A nanobody against a MarR family transcriptional regulator

The starting design was a nanobody (VHH) that sat against a patch of strands and loops on its target, a MarR family transcriptional regulator from Sphingobacteriaceae. All structures and binding outcomes were computer predictions, with nothing measured in the laboratory.

Target sequence: MALYRKECMPLGRNAIEVMLYAYGKPGITLSEVSRNLLHCNISQTKRTINTLVSKGVFWSFGYGKKGKPKRFYLSEEGNKHASVYLSFLNAE

Starting nanobody: QVQLVESGGSLVQPGGSLRLSCAASGRTSSIDVVGWFRQAPGKEREFVAAILWSSGITNYADSAKGRFTLSRDNTKNTVYLQMNSLKPDDTAVYYCAASDTPGDVNDPKNYNYWGQGTQVTVSS

This is the structural model for those sequences.
């Protein structure tokens, strides 16, 4: 195998799971993902979500204040990637 | 390049309604989000509402929620801001903005394209 995959954003396993979790939802938060999906500390969850933002998978809304956490929404590219991954998950 | 033209700003009495329009032209296929911002004299530009272009998901500032509705026309590159129950506090120049790069929806610095603005005045 001589090639790195380049057509899509290369995502780690946690990033893929966060993307799929967000599919069909009106927006997700760091704490929701940390508690309910990844079961890891907020710092590691934040790094995963920031990777998805930098790769154009998420838009964000809000300031991250107490009681008003940032929410993250799949972009059009993010929705497209999630739907493709869902079809492949059934083949595993 | 994207050009944005706002329209619909007017003088209206408290409790009244207005519908603002934002028509986009040029390379509109690159637009990912359209937002509305407003600026009263002597104040900073303030987020009002935004629509994620492809998904249609809308986000509203607390001051707009329940009173304003953002939508787009499926047959045109146009978004509408329906403003109901208008108050004197809503008096401002309203700007349409668009972004082609993911970022914070409520931050005006993340928007690349801006209209010239349309004046809304709510006067008793």
């Amino acid at each position: 195998m001589a090639l790195y995959r380049k057509e899509c954003m290369p995502l780690g396993r946690n990033a893929i799971e966060v993307m799929l979790y967000a599919y069909g939802k009106p927006g997700i938060t760091l704490s929701e993902v940390s508690r309910n999906l990844l079961h890891c500390n907020i710092s590691q969850t934040k790094r995963t979500i920031n990777t998805l933002v930098s790769k154009g998978v998420f838009w964000s809304f809000g300031y991250g204040k107490k009681g008003k956490p940032k929410r993250f929404y799949l972009s059009e590219e993010g929705n497209k990637h999630a739907s493709v991954y869902l079809s492949f998950l059934n083949a595993e | 390049q994207v050009q944005l033209v706002e329209s619909g700003g007017s003088l209206v009495q408290p409790g009244g309604s207005l519908r603002l329009s934002c028509a986009a032209s040029g390379r509109t296929s690159s637009i990912d989000v359209v937002g509305w911002f407003r600026q009263a004299p002597g104040k900073e530009r303030e987020f009002v509402a935004a629509i994620l272009w492809s998904s249609g998901i809308t986000n509203y500032a607390d001051s707009a929620k329940g009173r304003f509705t953002l939508s787009r026309d499926n047959t045109k590159n146009t978004v509408y801001l329906q403003m109901n129950s208008l108050k004197p506090d809503d008096t401002a120049v309203y700007y349409c903005a668009a972004s082609d790069t993911p970022g914070d929806v409520n931050d005006p610095k993340n928007y690349n394209y801006w209209g010239q603005g349309t004046q809304v005045t709510v006067s008793s």

Residues were numbered sequentially along each chain, not by an antibody scheme. The target's Trp59 was contacted by all three binding loops: Asp32 and Val33 of CDR1, Leu52 of CDR2, and Pro102 and Val105 of CDR3. The nanobody's Gly103 and Val105 made backbone hydrogen bonds with the backbone of target Ser60. Its CDR2 covered target Tyr73, while its framework Phe47 met target Phe61. Each new design was compared with the baseline, the best design up to that point.

1. Changing aspartate 104 to glycine in CDR3 weakened predicted binding. The aspartate had made a hydrogen bond to target Ser60 and a salt bridge to target Lys70. Glycine could supply neither and may have loosened the loop, although the variant's placement was too uncertain to confirm this.

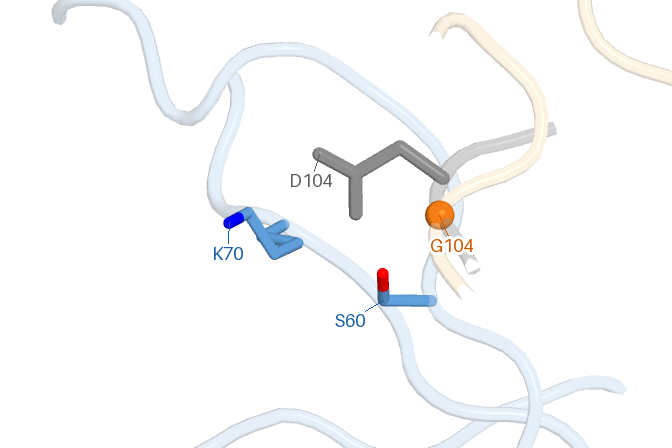
Aspartate 104 to glycine near target Ser60 and Lys70, with the old side chain gray, the new one orange and the target's residues blue. Each close-up shows one of several predicted models, with close polar atoms joined by dashes; the description keeps to bonds found in a majority of the models.

2. Proline 102 to isoleucine, also in CDR3, was expected to hurt. The proline had rested against target Gly56 and Trp59, and no reliable arrangement emerged for its replacement. Isoleucine is also nonpolar but lacks the ring that restrains the backbone, which may have mattered here.

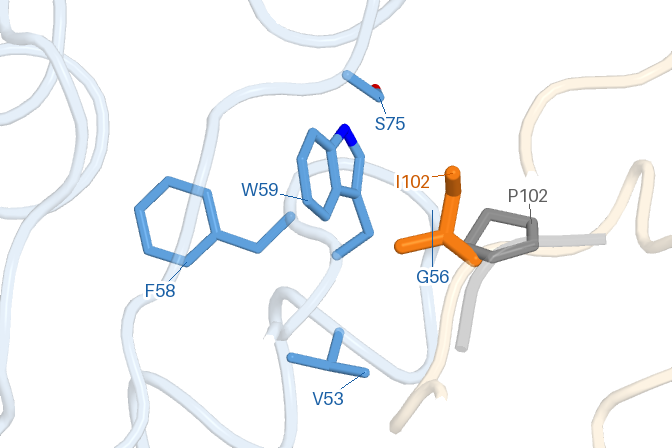
Proline 102 to isoleucine, with target Gly56, Trp59 and Ser75.

3. With serine 54 changed to aspartate in CDR2, predicted binding was weaker. The serine had hydrogen-bonded to target Glu76. The new contacts were unresolved, but putting a negative charge in place of a hydroxyl beside that glutamate was a plausible cause.

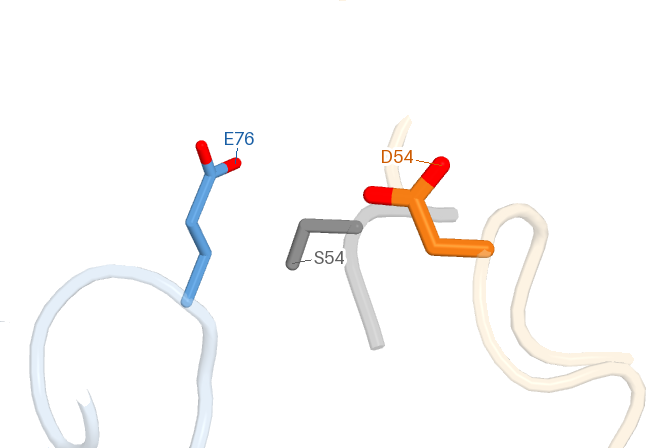
Serine 54 to aspartate, with target Glu76.

4. Serine 55 to histidine in CDR2 left predicted binding about the same, and the baseline was kept. The serine had made no consistent contact with the target, so there was probably little to lose. The histidine design could not be placed with confidence.

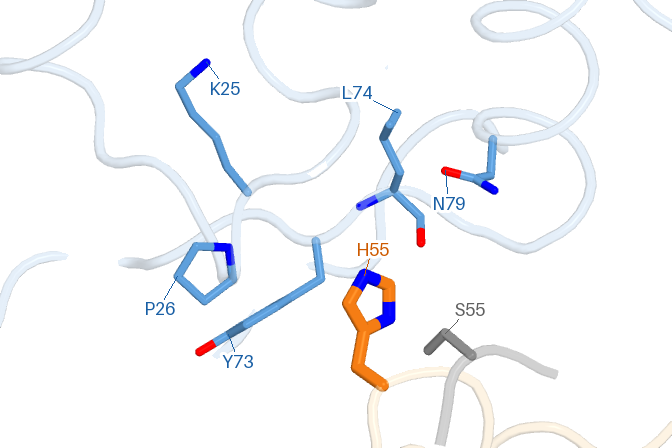
Serine 55 to histidine, with target Pro26, Tyr73 and Asn79.

5. Changing asparagine 106 to arginine in CDR3 gave weaker predicted binding. The asparagine had lain against target Phe61, Gly62 and Tyr63, with a hydrogen bond to the Gly62 backbone. The variant's position was uncertain, but the long, charged side chain may have fitted poorly there.

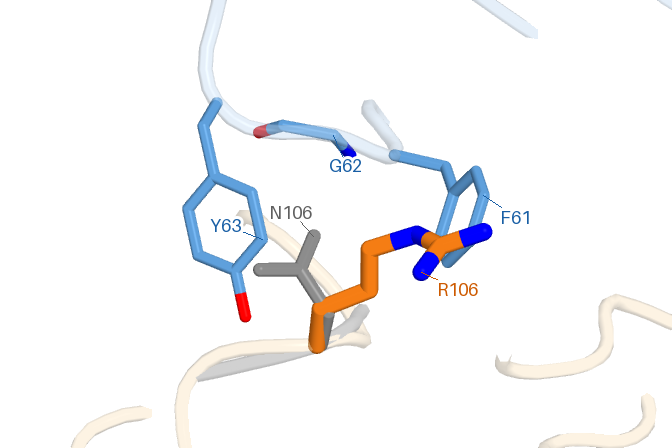
Asparagine 106 to arginine, laid onto the earlier design's pose, with target Phe61, Gly62 and Tyr63.

6. Asparagine 106 to serine was expected to help, and this design became the baseline. Serine kept the contact with target Phe61 but gave up those with Gly62 and Tyr63, and the salt bridge from nanobody Asp104 to target Lys70 also disappeared. These losses did not explain the gain, though a smaller residue may have let the loop settle more easily.

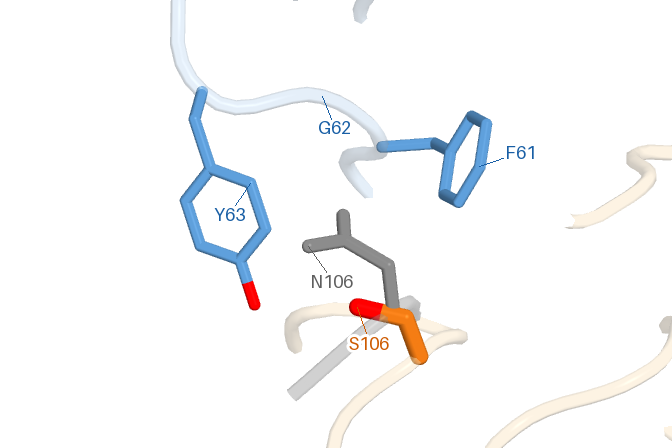
Asparagine 106 to serine, with target Phe61, Gly62 and Tyr63.

7. Isoleucine 57 to threonine in CDR2, combined with glycine 103 to aspartate in CDR3, made predicted binding much weaker. The isoleucine had touched target Pro26 and Tyr73, and the glycine had bonded to the backbone of target Ser60. Either a more polar residue at 57 or an added side chain at 103 could have been responsible, and no dependable complex was obtained.

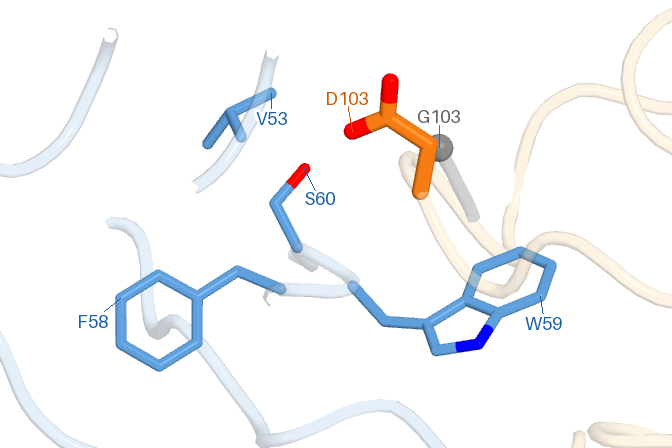
Glycine 103 to aspartate, laid onto the earlier design's pose, with target Phe58, Trp59 and Ser60.

8. Glycine 103 to tryptophan was expected to hurt badly. The glycine's backbone bond to target Ser60 required a close approach, which probably left no room for a large ring. The variant found no convincing position on the target.

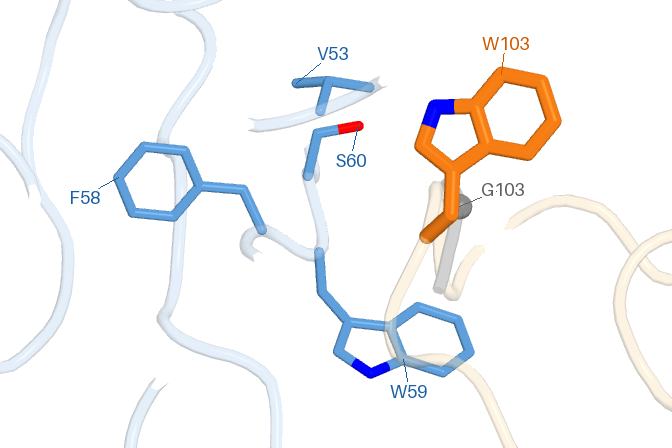
Glycine 103 to tryptophan, laid onto the earlier design's pose, with target Phe58, Trp59 and Ser60.

9. Predicted binding fell sharply when aspartate 32 in CDR1 was changed to tyrosine. The aspartate had sat against target Trp59, Ser75 and Glu76, hydrogen-bonding to Trp59 and the Glu76 backbone. Those bonds apparently outweighed its closeness to the like-charged Glu76 side chain. A bulky ring probably could not reproduce them, though its contacts were unresolved.

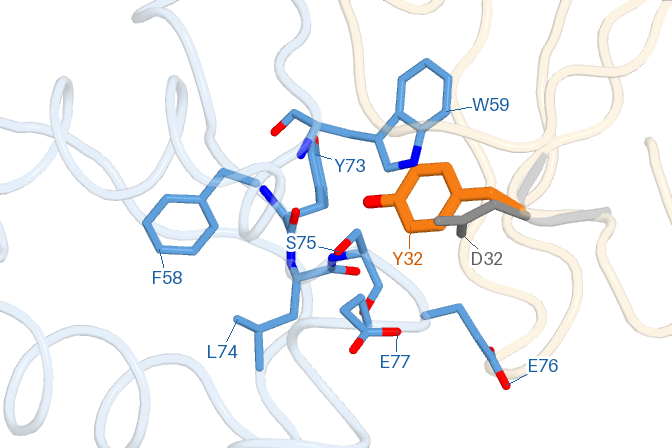
Aspartate 32 to tyrosine, laid onto the earlier design's pose, with target Trp59, Ser75 and Glu76.

10. Valine 33 to leucine in CDR1 strengthened predicted binding and was carried forward alongside Ser106. Both side chains touched target Trp59, but now nanobody Leu52 also lay against it, a contact absent from the preceding baseline. Fuller nonpolar cover of the tryptophan may have outweighed the loss of the hydrogen bond from nanobody Ser54 to target Glu76.

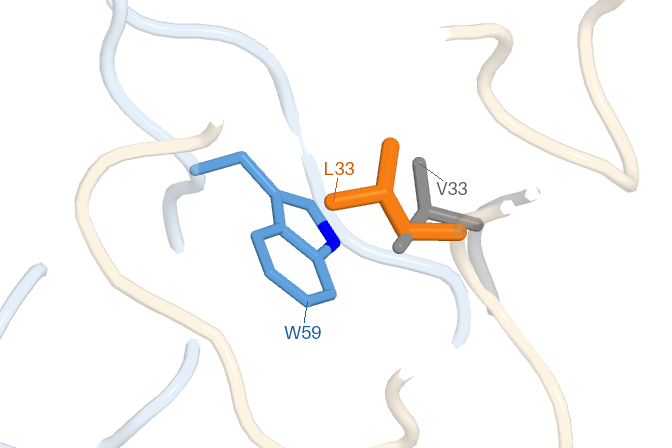
Valine 33 to leucine, with target Trp59.

11. Changing serine 106 back to asparagine was expected to hurt. The asparagine kept target Phe61 and regained both the Tyr63 contact and the bond to the Gly62 backbone. As in design 6, the predictions preferred serine despite its narrower set of contacts.

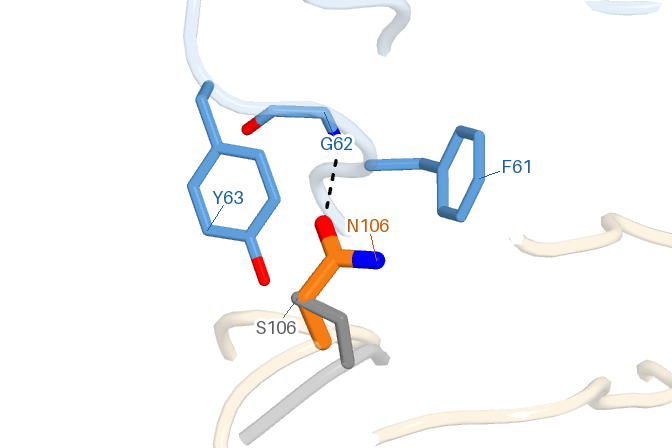
Serine 106 to asparagine, with target Phe61, Gly62 and Tyr63.

12. Glycine 103 to tyrosine left predicted binding far weaker, with no trustworthy placement. Like tryptophan, tyrosine probably crowded the spot where the loop paired with the backbone of target Ser60.

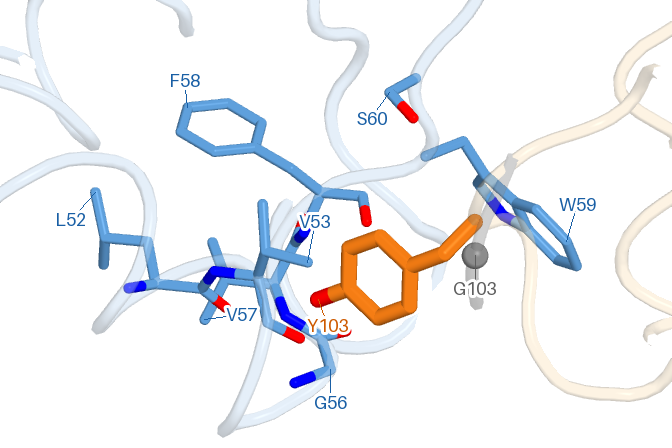
Glycine 103 to tyrosine, laid onto the earlier design's pose, with target Val53, Phe58, Trp59 and Ser60.

13. Serine 99 to leucine and serine 106 to isoleucine, made together in CDR3, were expected to hurt greatly. The serines had touched target Trp59 and Phe61, respectively. Larger nonpolar residues can suit aromatic neighbors but may have lacked space here. The complex was poorly defined, and the two effects could not be separated.

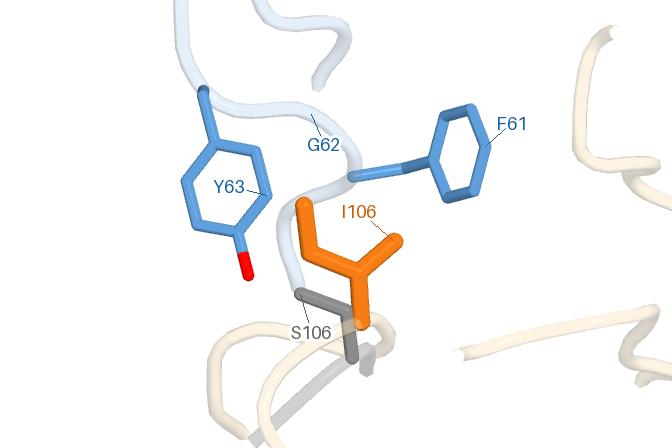
Serine 106 to isoleucine, with target Phe61, Gly62 and Tyr63.

14. Serine 99 to valine alone also produced much weaker predicted binding. The variant could not be positioned reliably, but the result suggested that this spot beside target Trp59 needed serine's small size or its hydroxyl.

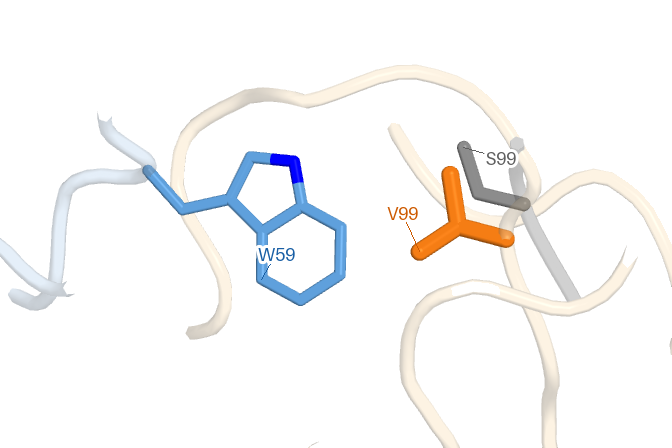
Serine 99 to valine, with target Trp59.

15. When aspartate 32 was changed to phenylalanine, predicted binding dropped steeply and the placement became uncertain. Phenylalanine had no polar group to maintain the bonds to target Trp59 and the Glu76 backbone. Together with design 9, this argued against an aromatic ring here.

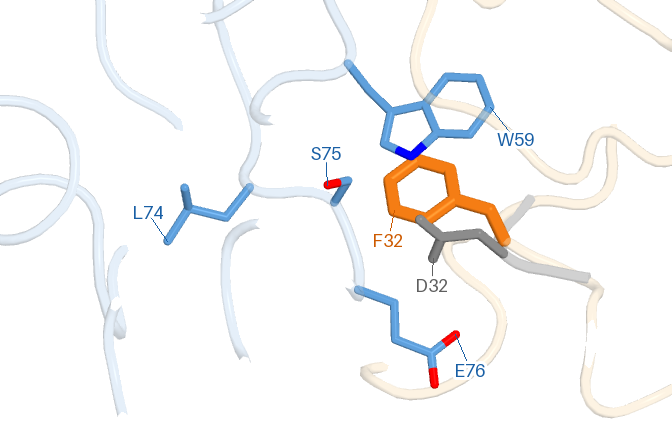
Aspartate 32 to phenylalanine, laid onto the earlier design's pose, with target Trp59, Ser75 and Glu76.

16. Glycine 103 to tryptophan, repeated on the baseline carrying Leu33, was again expected to hurt severely. No well-defined complex emerged, so the CDR1 change had apparently not relieved the suspected crowding near target Ser60.

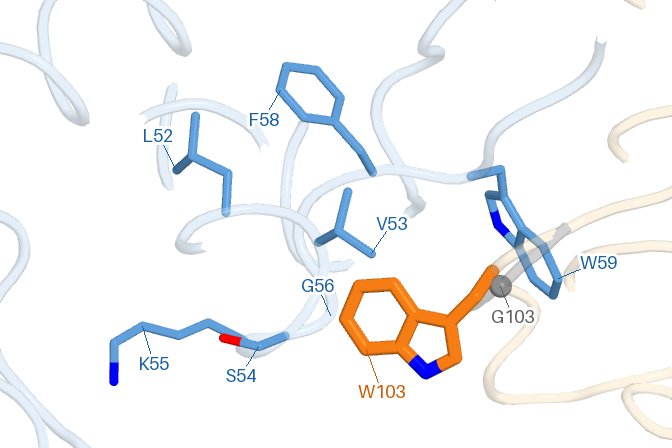
Glycine 103 to tryptophan, laid onto the earlier design's pose, with target Val53, Gly56, Phe58 and Trp59.

17. Isoleucine 31 to arginine and aspartate 32 to glutamate, both in CDR1, gave stronger predicted binding and joined the baseline. The isoleucine had only grazed target Glu76, and the arginine made no lasting contact. The glutamate kept the hydrogen bonds to target Trp59 and the Glu76 backbone, lost the Ser75 contact and remained near Glu76's negative charge. Its longer reach or the arginine's offsetting charge may have helped, but neither change was tested alone.

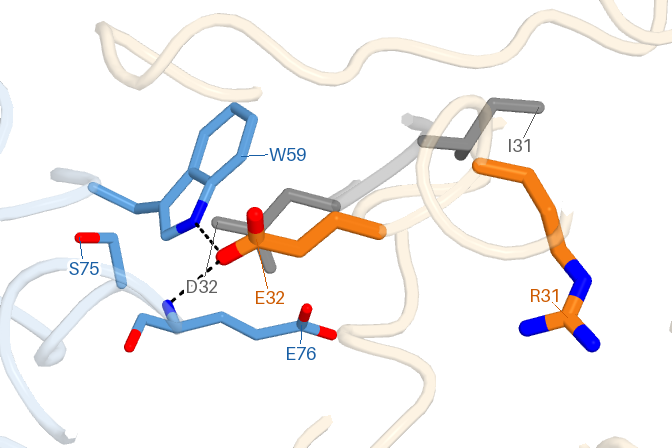
Isoleucine 31 to arginine and aspartate 32 to glutamate, with target Trp59, Ser75 and Glu76.

18. Leucine 33 to methionine in CDR1, with valine 105 to isoleucine in CDR3, made little difference to predicted binding and was not kept. Methionine still touched target Trp59. Isoleucine preserved valine's interactions and added packing against target Ser60 and Tyr73, while nanobody Leu52 lost its contact with Tyr73. The gains and the loss may have cancelled.

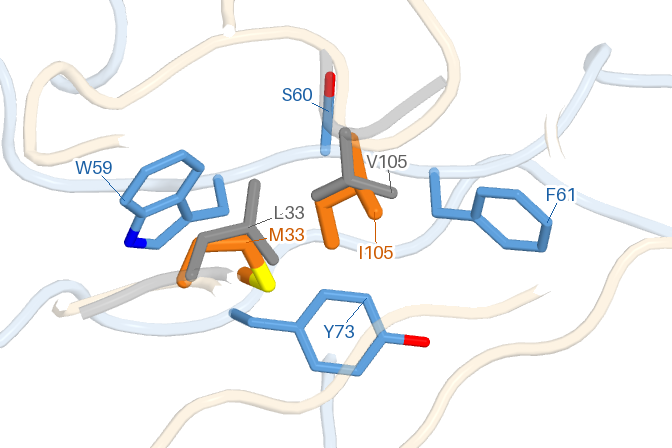
Leucine 33 to methionine and valine 105 to isoleucine, with target Trp59, Ser60, Phe61 and Tyr73.

19. Valine 105 to leucine left predicted binding essentially unchanged, and valine was retained. Leucine kept the backbone bond to target Ser60 and the Phe61 contact, but leaned on Ser60 instead of Trp59. The position appeared to accept several aliphatic shapes while the backbone pairing held.

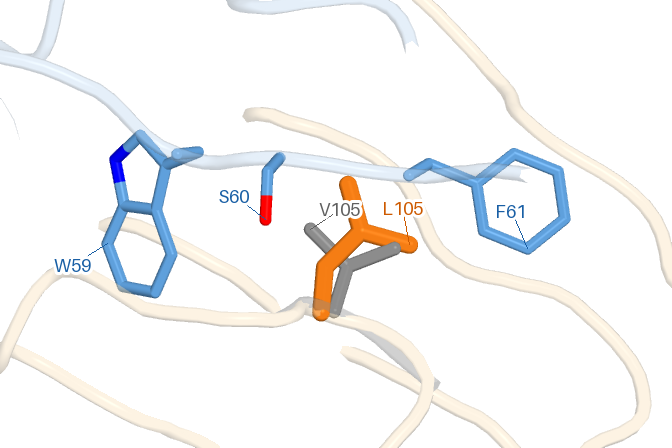
Valine 105 to leucine, with target Trp59, Ser60 and Phe61.

Design 17 was the best overall, differing from the start by Arg31, Glu32, Leu33 and Ser106. Its predicted binding was far stronger than that of the starting design, and its interface was modelled with moderate confidence.

Final nanobody: QVQLVESGGSLVQPGGSLRLSCAASGRTSSRELVGWFRQAPGKEREFVAAILWSSGITNYADSAKGRFTLSRDNTKNTVYLQMNSLKPDDTAVYYCAASDTPGDVSDPKNYNYWGQGTQVTVSS

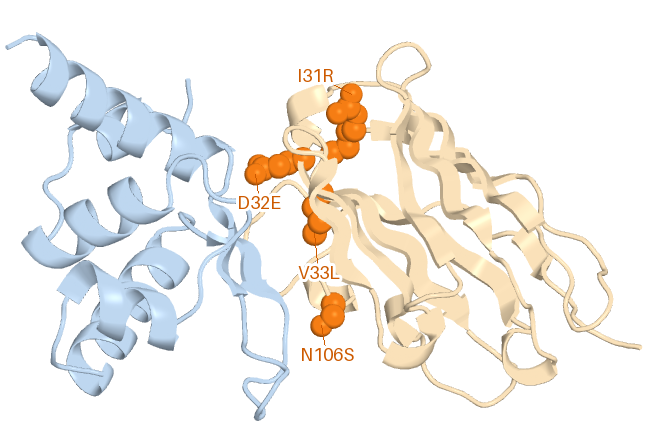
The whole final complex, with the target pale blue, the nanobody pale orange and the side chains that differ from the start as orange spheres.

The predictions favored a binder that surrounded target Trp59 and paired with the backbone of target Ser60. On the nanobody, this meant an acidic hydrogen-bond acceptor at 32, leucine over valine at 33, a small serine at 99, proline at 102, glycine at 103 and an aliphatic residue at 105. Serine was preferred at 106, beside target Phe61. Aspartate was preferred to glycine at 104, although that was tested only at the start and its contacts were absent from the final model.

Around this core, nanobody Phe47, Leu52, Ile57 and Asn59 covered the target's aromatic residues, and nanobody Asp62 formed a salt bridge with target Lys68, but none was changed on its own. Nanobody Ser54 again bonded to target Glu76 in the final model. The predictions disfavored aromatic rings at 32 and 103, larger nonpolar residues at 99, a negative charge at 54 and longer side chains at 106, and they did not consistently reward additional contacts.